# Designing a nanobody against a phosducin domain

A tyrosine stands out on one helix of the target, a phosducin domain-containing protein from Rhabditomorpha. The site runs from this helix across neighboring strands to a loop and another helical patch. Every structure and binding effect described here comes from computer prediction, with nothing measured.

Target sequence: MLMGSKEEREAAQKEAEEDEEDFEMSLEGLKAKRLREMRKIAANRVIEMTDKKQYSDAVDGSSAYLLCVLIYEPDSEECDHATRILKILAADYQKTKFVRATSTLLGMSIAFKTNGVPCLQFYSNGNLIGNFVRIPSILGHDYDDKRLTKFLRGQHIDLLAGGYATDSESESQDDD

Starting nanobody: EVQLVESGGGLVQAGGSLRLSCVASGITIGDNFLAWYRQPPGNERDWVATIFLDIPNYADSVKGRFTVSRDNAKNTLYLQMNSLEPEDTATYYCWDQNNLIWGQGTLVTVSS

Predicted complex (target, then binder):
């Protein structure tokens, strides 16, 4: 079926350009390339915050994504583990933005540096929907990405959807 | 000594208002992660409101009725509670997450 109008010729040319991309990237090649690109972007996207304004800006932007903030300290095996888990999750969950900041940057005390990290916070639409001080005290020291994800779903936090697991707006919906 | 001391609780009729204060001593609250929690009689402690880096957040049950704020000159965290309901009856606690410190609590009783 050949085009006879300018609009039909332009649509056919668009399809031809898309076909060339598909031809160069066979279906198997396209899937592999897309998966590889997603994993590279996600694996490198636990973003270090370098000032407190970046925290505020990330919260303000959480209308477009679920925000996960790791509050951590360097030279902590438990915080290194948490960072590694978040890098795994970043590869799998594109609707969630993962950032981290030292507790020192955020003005936390020595007590928090010792007993509060690693801490995870979650924001959706500017709302704090999760605040989990010292994750190993909640999940144990050997948790993996699946155990963390399961815990979060029990808290109505859905990494896949990038927001709250129900149509409700906050963690207080259950009226604890 | 480092401590948080809540005040302003009391008995109030439904529809009324109260303002809670949490005065810090031995630390400067600055722009710390500060929160109000409440423990209803016979229940677990529930989150009410948070202020961090001047970003306030509220539990759904109190949105529009309660306002969290702080006055750094007085080293004090506030909770303005309006349109109080009997289910707001609880002991209210101040929390400074930066220092991992609880206050001792102040009782709020809302009568119908």
């Amino acid at each position: 079926m050949l085009m006879g109008s300018k609009e039909e010729r332009e649509a056919a040319q668009k399809e031809a350009e898309e076909d060339e991309e598909d031809f160069e990237m066979s279906l198997e090649g396209l899937k592999a390339k897309r998966l590889r690109e997603m994993r590279k972007i996600a694996a490198n996207r636990v973003i270090e915050m370098t000032d407190k304004k970046q925290y505020s800006d990330a919260v303000d932007g959480s209308s477009a994504y679920l925000l996960c903030v790791l509050i951590y300290e360097p030279d902590s095996e438990e915080c290194d583990h948490a960072t590694r888990i978040l890098k795994i999750l970043a590869a799998d969950y594109q609707k969630t933005k993962f950032v981290r900041a030292t507790s020192t940057l955020l003005g936390m005390s020595i007590a928090f540096k010792t007993n509060g990290v690693p801490c995870l916070q979650f924001y959706s639409n500017g709302n704090l929907i999760g605040n989990f001080v010292r994750i190993p005290s909640i999940l144990g020291h050997d948790y993996d990405d699946k155990r963390l994800t399961k815990f979060l779903r029990g808290q109505h936090i859905d990494l896949l959807a990038g927001g709250y697991a129900t149509d409700s707006e906050s963690e207080s919906q259950d009226d604890d | 000594e480092v401590q948080l001391v809540e005040s302003g609780g009391g008995l109030v009729q439904a529809g009324g208002s109260l303002r809670l204060s949490c005065v810090a001593s031995g630390i400067t609250i600055g722009d710390n992660f500060l929160a109000w929690y409440r423990q209803p009689p016979g229940n677990e402690r529930d989150w009410v409101a948070t202020i961090f880096l001047d970003i306030p957040n509220y539990a759904d049950s109190v949105k529009g009725r309660f306002t969290v704020s702080r006055d750094n000159a007085k080293n004090t965290l506030y909770l303005q509670m309006n349109s109080l309901e009997p289910e707001d009856t609880a002991t209210y606690y101040c929390w400074d997450q930066n220092n991992l410190i609880w206050g001792q609590g102040t009782l709020v009783t809302v009568s119908s």

Numbering is sequential along each chain, with no antibody scheme. All mutations are in the nanobody, and each round is built on and compared with the best design so far.

## The binding loops and the tyrosine

Round 1. Binder N32 grazes target G107, F33 rests against target L128 and N131, F52 meets target Y55 and L106, and N98 hydrogen-bonds to target G107 and S109. What follows from N32→I, F33→R, F52→P and N98→I?

Result: The predicted effect is strongly negative, with no reliable placement of the nanobody. Aromatic packing and side-chain hydrogen bonding are removed together, so no single cause emerges.

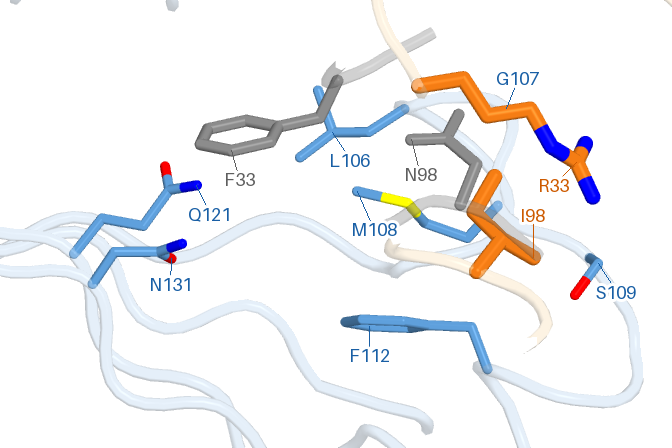
N98→I and F33→R overlaid on the earlier pose near target G107, S109 and N131, with old side chains gray, new ones orange and target residues blue. Dashes in these pictures mark polar contacts in a single prediction; the text follows the consensus of the predictions, so the two can differ.

Round 2. How does F52→K alone, at the contact with target Y55 and L106, change things?

Result: It is predicted to destabilize the complex greatly, leaving the pose uncertain. Burying a charge against these hydrophobic side chains is probably costly.

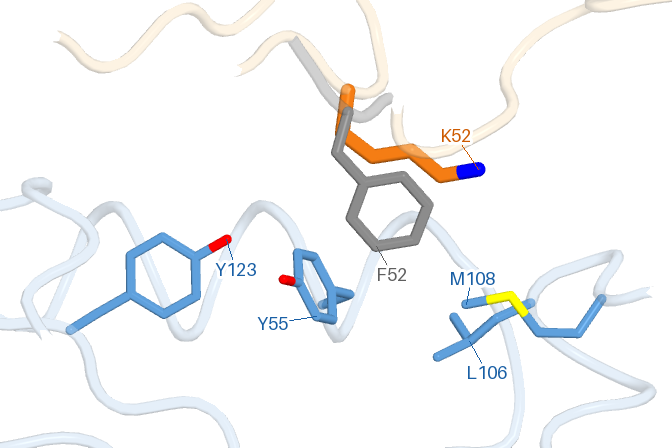
F52→K overlaid on the earlier pose beside target Y55 and L106.

Round 3. What if the same ring undergoes F52→L, along with N32→F near target G107, N99→W at target S109, and A59→T, which lacks a lasting contact?

Result: The variant scores far below the start and has no dependable pose. Leucine stays hydrophobic, but its effect cannot be separated from the rest, which includes bulky new rings.

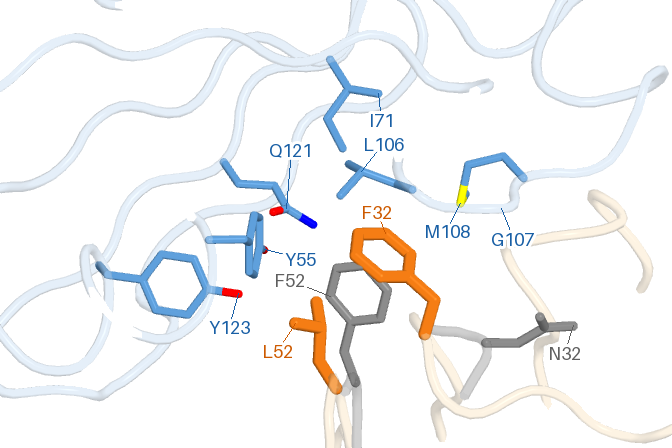
F52→L and N32→F near target Y55, L106 and G107.

## The edges of the interface

Round 4. Binder P56 in CDR2 makes no persistent contact with the target. Does P56→K matter?

Result: Predicted affinity is higher, and the mutation is carried forward. The lysine makes no lasting contact either, so contacts do not explain this. Removing proline may let the loop settle differently.

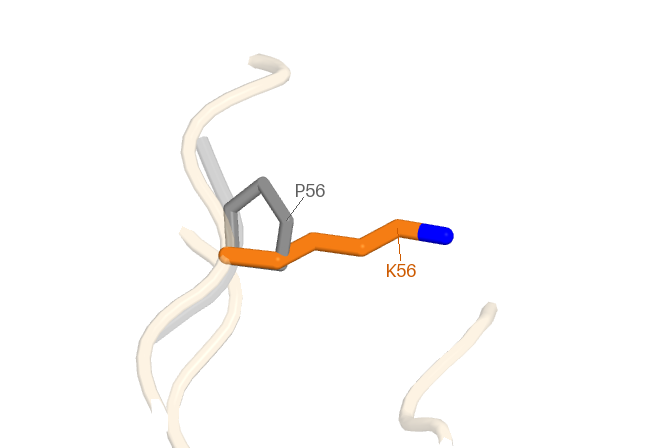
P56→K, with no target residue close enough to draw.

Round 5. Binder N99 in CDR3 now only brushes target S109 and A111. What does N99→G do?

Result: Predicted affinity is much lower. Glycine keeps the same faint contacts, so the cause is unclear, though it may loosen the backbone beside binder N98.

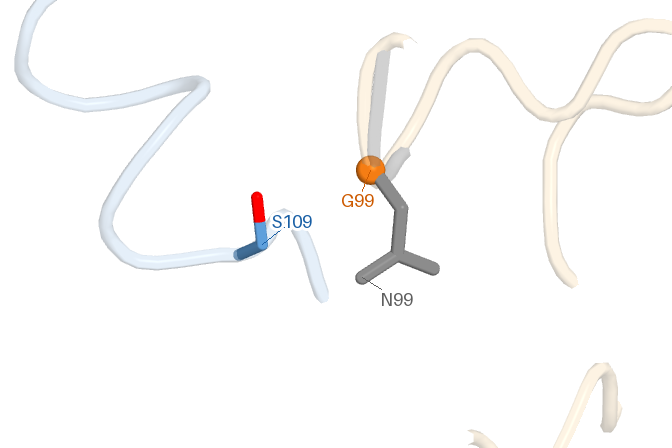
N99→G next to target S109.

## Across helix and strands

Round 6. Binder D31 forms a salt bridge with target K52, and L100 leans on target F112 and N115. How do D31→T and L100→H fare with F33→L (at target L128 and N131) and F52→W (at target Y55 and L106)?

Result: The set is predicted to destabilize the complex severely, and no convincing pose emerges. Lost charge pairing, altered ring sizes or added polarity could each contribute.

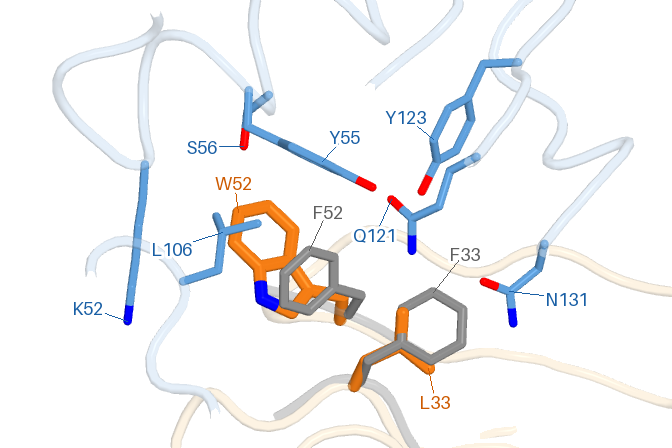
F52→W and F33→L overlaid on the earlier pose near target Y55, L106 and N131.

Round 7. What happens when D31→S and F52→S put small polar groups in place of the salt bridge to target K52 and the ring against target Y55 and L106?

Result: The pair scores far below the best design so far. Binder S31 merely skims target K52, S52 holds no contact, and I55 loses target Y55. Serine seems too short to fill either role.

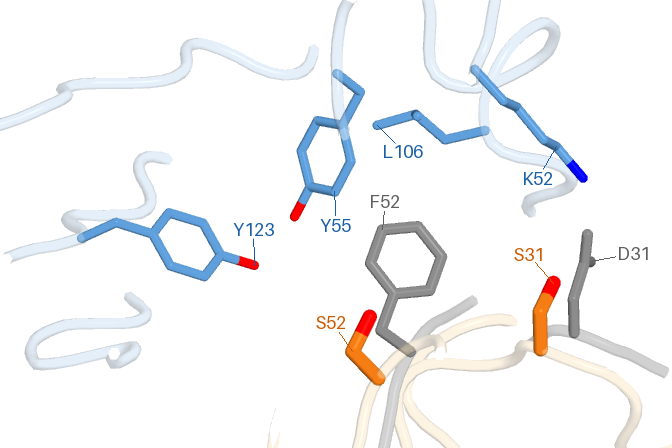
F52→S and D31→S near target K52, Y55 and L106.

Round 8. Binder F33, T50 and N57 all touch target L128, with N57 hydrogen-bonding to its backbone, while L100 meets target F112 and N115. What is the effect of F33→Y, T50→W, N57→G and L100→V?

Result: Predicted affinity is far lower, and the binder's position is unresolved. Crowding around target L128 is one possible cause.

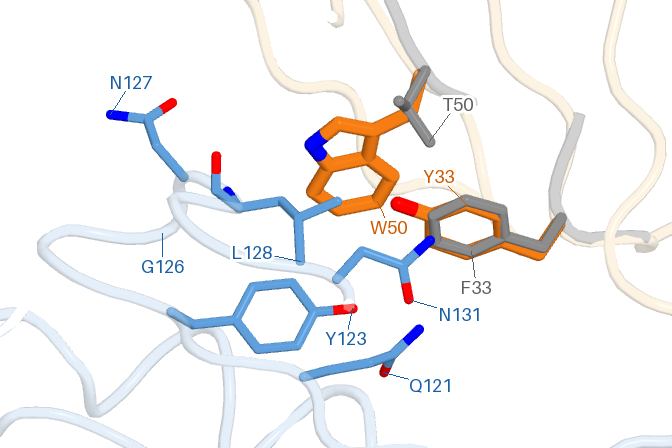
F33→Y and T50→W around target L128 and N131.

Round 9. Binder F52 lies against target Y55 and L106, and N57 against target N127 and L128. What do F52→M and N57→S bring?

Result: The pair is predicted to stabilize the complex, and both are kept. Their contacts persist, including the hydrogen bond to target L128, and the backbone of binder Y58 gains one to target N127. Methionine plausibly preserves hydrophobic packing while the smaller serine lets CDR2 approach the strand, but neither is tested alone.

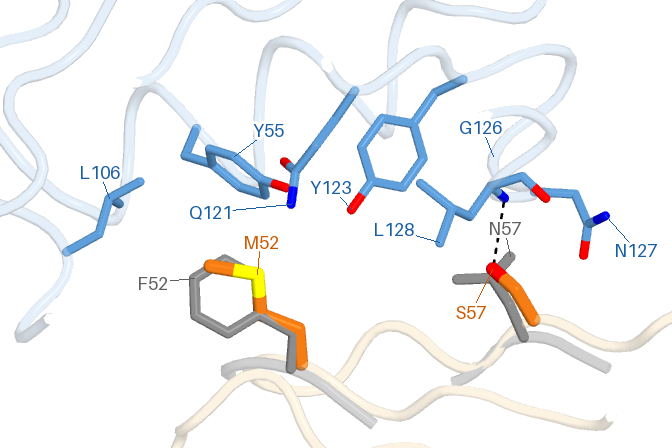
N57→S and F52→M with target Y55, L106, N127 and L128.

## The strand surface and its surroundings

Round 10. Binder F33 covers target L128 and N131. How does F33→D compare?

Result: It scores far lower, with no trustworthy pose. A carboxylate is probably a poor substitute for a nonpolar ring beside leucine.

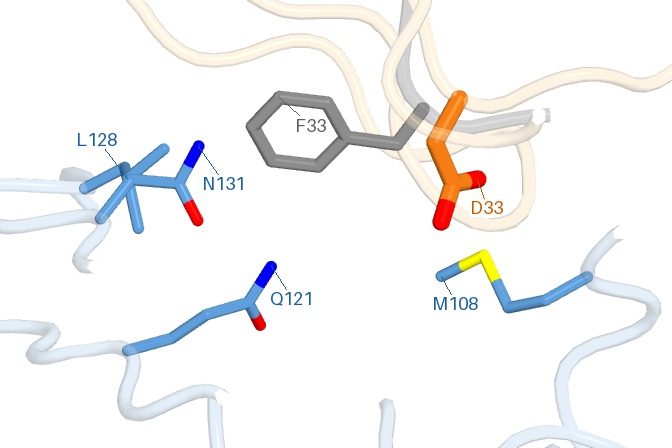
F33→D near target L128 and N131.

Round 11. Binder I55 touches target Y55 and V59, Y58 bonds to target N127, N98 grips the target's L106–S109 stretch, and L100 meets target A111, F112 and N115. What comes of I55→V, Y58→K, N98→H and L100→H?

Result: The predicted effect is heavily negative, and the docking is uncertain. Histidine may fail to reproduce asparagine's hydrogen bonds or leucine's packing, though neither change is isolated.

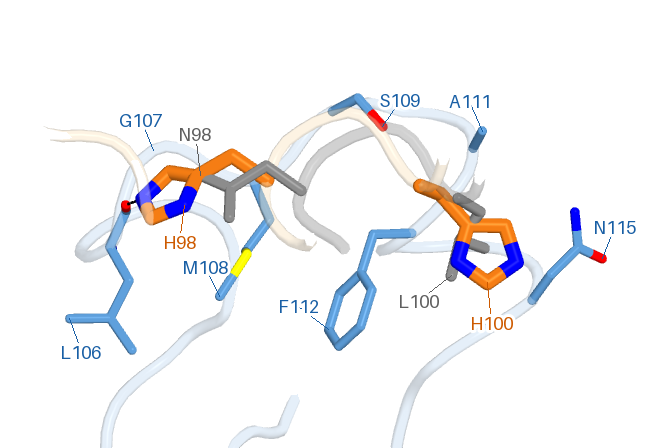
N98→H and L100→H near target G107, S109 and F112.

Round 12. What about F33→T, an uncharged replacement at target L128 and N131?

Result: Predicted affinity is again much lower. Threonine only grazes target M108, and binder L53, Y58 and N98 lose contacts with target Y55, N127 and L106, respectively. The ring may help seat the neighboring loops.

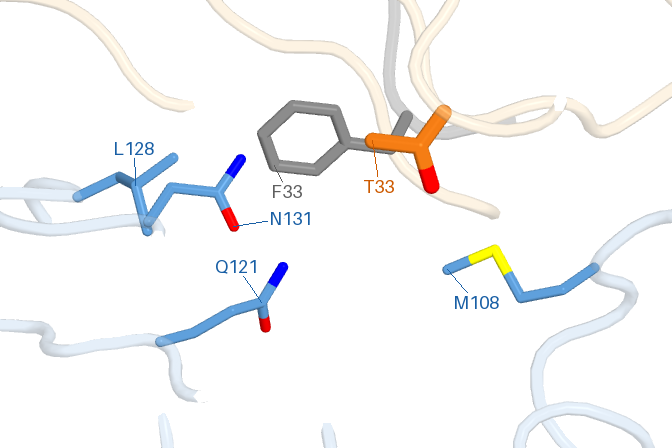
F33→T among target M108, L128 and N131.

Round 13. And F33→Y, which adds only a hydroxyl to the ring on target L128 and N131?

Result: This is predicted to destabilize the complex greatly. Tyrosine keeps target L128 but loses N131, and binder N98 loses its bond to target L106, although I55 gains target S56. With the aspartate and threonine results, this suggests a snug, nonpolar space sized for phenylalanine.

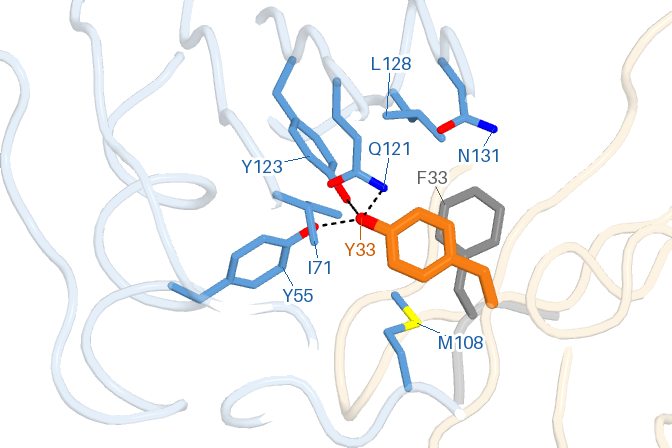
F33→Y among target Q121, Y123, L128 and N131.

## The strand backbone and the patch around F112

Round 14. Binder S57 touches target N127 and hydrogen-bonds to the backbone of L128. What does S57→P do?

Result: The variant scores far below the best design so far and cannot be placed reliably. Proline has no hydrogen-bond donor and restricts the backbone, and either could disturb this pairing.

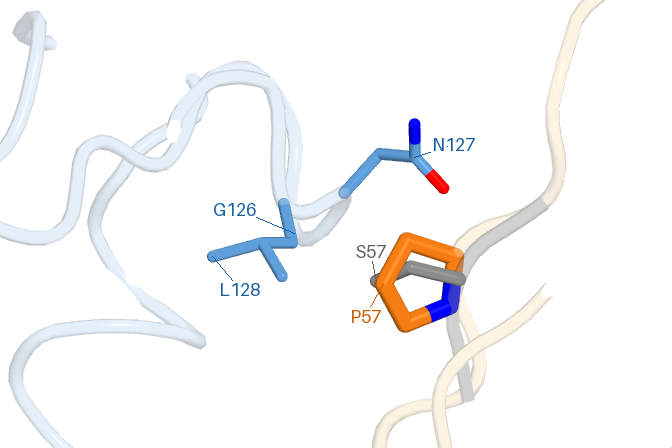
S57→P overlaid on the earlier pose beside target N127 and L128.

Round 15. What if S57→N, at target N127 and L128, accompanies L100→F, at target A111, F112 and N115?

Result: Predicted affinity is much lower. Binder F100 trades target A111 for G116 and V133, so wider contact is no guarantee of a gain. Binder N57 keeps the serine's contacts, but Y58 loses its bond to target N127, consistent with serine favoring that bond.

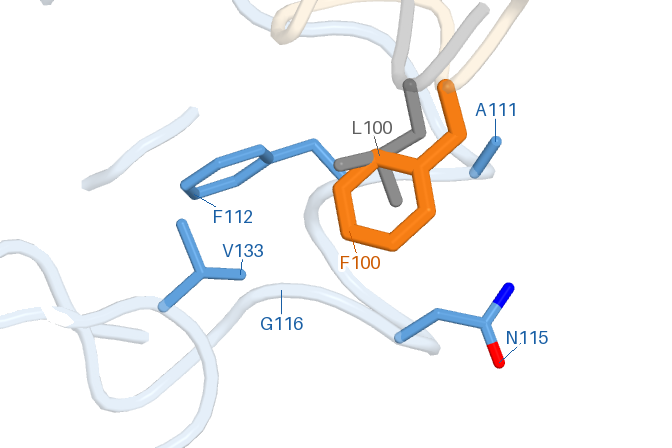
L100→F near target F112, N115, G116 and V133.

Round 16. Binder K56 lightly touches target G126 and N127. How does K56→R fare with F33→V (at target L128 and N131), M52→F (at target Y55 and L106) and S57→M (at target N127 and L128)?

Result: The predicted effect is strongly negative, with no clear pose. Shrinking binder position 33 and enlarging 57 are plausible causes, given the earlier rounds.

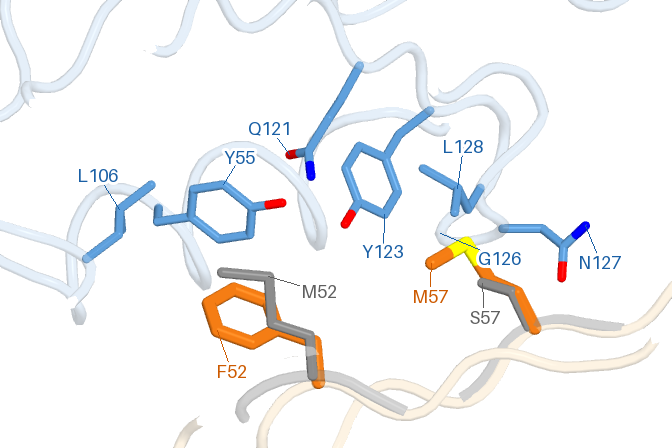
S57→M and M52→F overlaid on the earlier pose near target Y55, N127 and L128.

Round 17. Binder Q97 touches target F112 and V133 and hydrogen-bonds to N131, M52 meets target Y55 and L106, and T28 and I29 lack stable contacts. What follows from T28→K, I29→V, M52→F and Q97→M?

Result: The set scores above the best design so far and is kept. Binder M97 nestles against target M108, F112 and N131, and W95 gains target V133. Binder F52 touches only target Y55, while K28 and V29 make no lasting contact. The D31 salt bridge disappears, as do F33's contact with target N131 and L53's with target Y55. Better hydrophobic packing by methionine may outweigh these losses, but no variant isolates it.

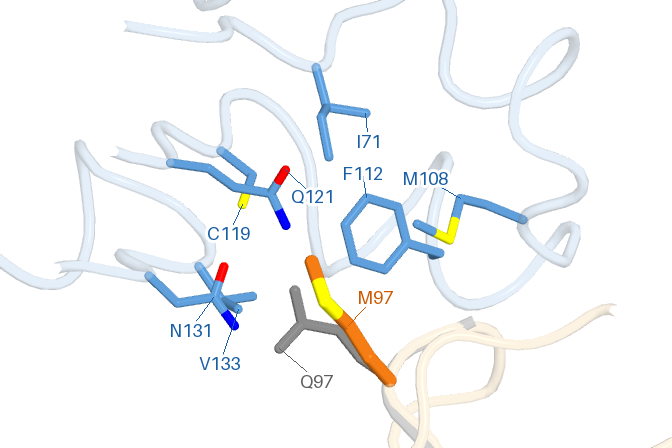
Q97→M among target M108, F112, N131 and V133.

## What the target wants

The best design overall comes from round 17 and carries T28→K, I29→V, P56→K, N57→S and Q97→M. It scores far above the start, with a confidently predicted interface.

Final nanobody: EVQLVESGGGLVQAGGSLRLSCVASGIKVGDNFLAWYRQPPGNERDWVATIFLDIKSYADSVKGRFTVSRDNAKNTLYLQMNSLEPEDTATYYCWDMNNLIWGQGTLVTVSS

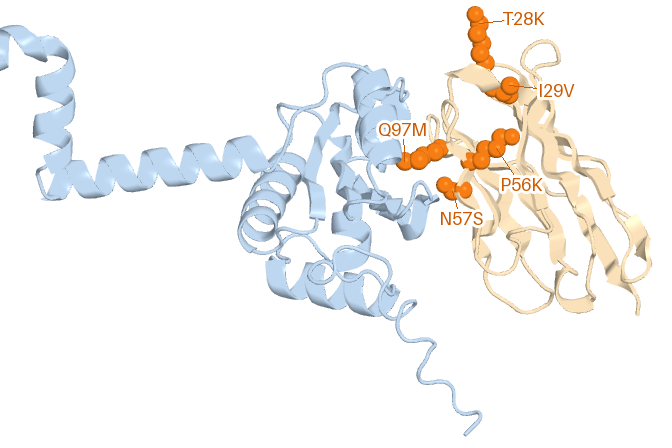
The final complex, with the target pale blue, the binder pale orange and side chains that differ from the start as orange spheres.

On the target's Y55 helix, the predictions favor hydrophobic cover: phenylalanine or methionine at binder position 52, supported by L53 and I55. Along target N127 and L128, they favor binder S57 and the Y58 backbone for hydrogen bonds, with W47 and T50 packing alongside and lysine over proline at 56.

In CDR3, the favored design uses N98 and N99 to hydrogen-bond with the target's G107–S109 loop. Nonpolar W95, M97 and L100 cover the patch formed by target M108, F112 and V133.

The predictions argue against lysine at binder position 52, proline at 57 and glycine at 99. They also favor keeping binder F33, since every replacement tried alone scores far lower, even though it is not among the final design's main contacts.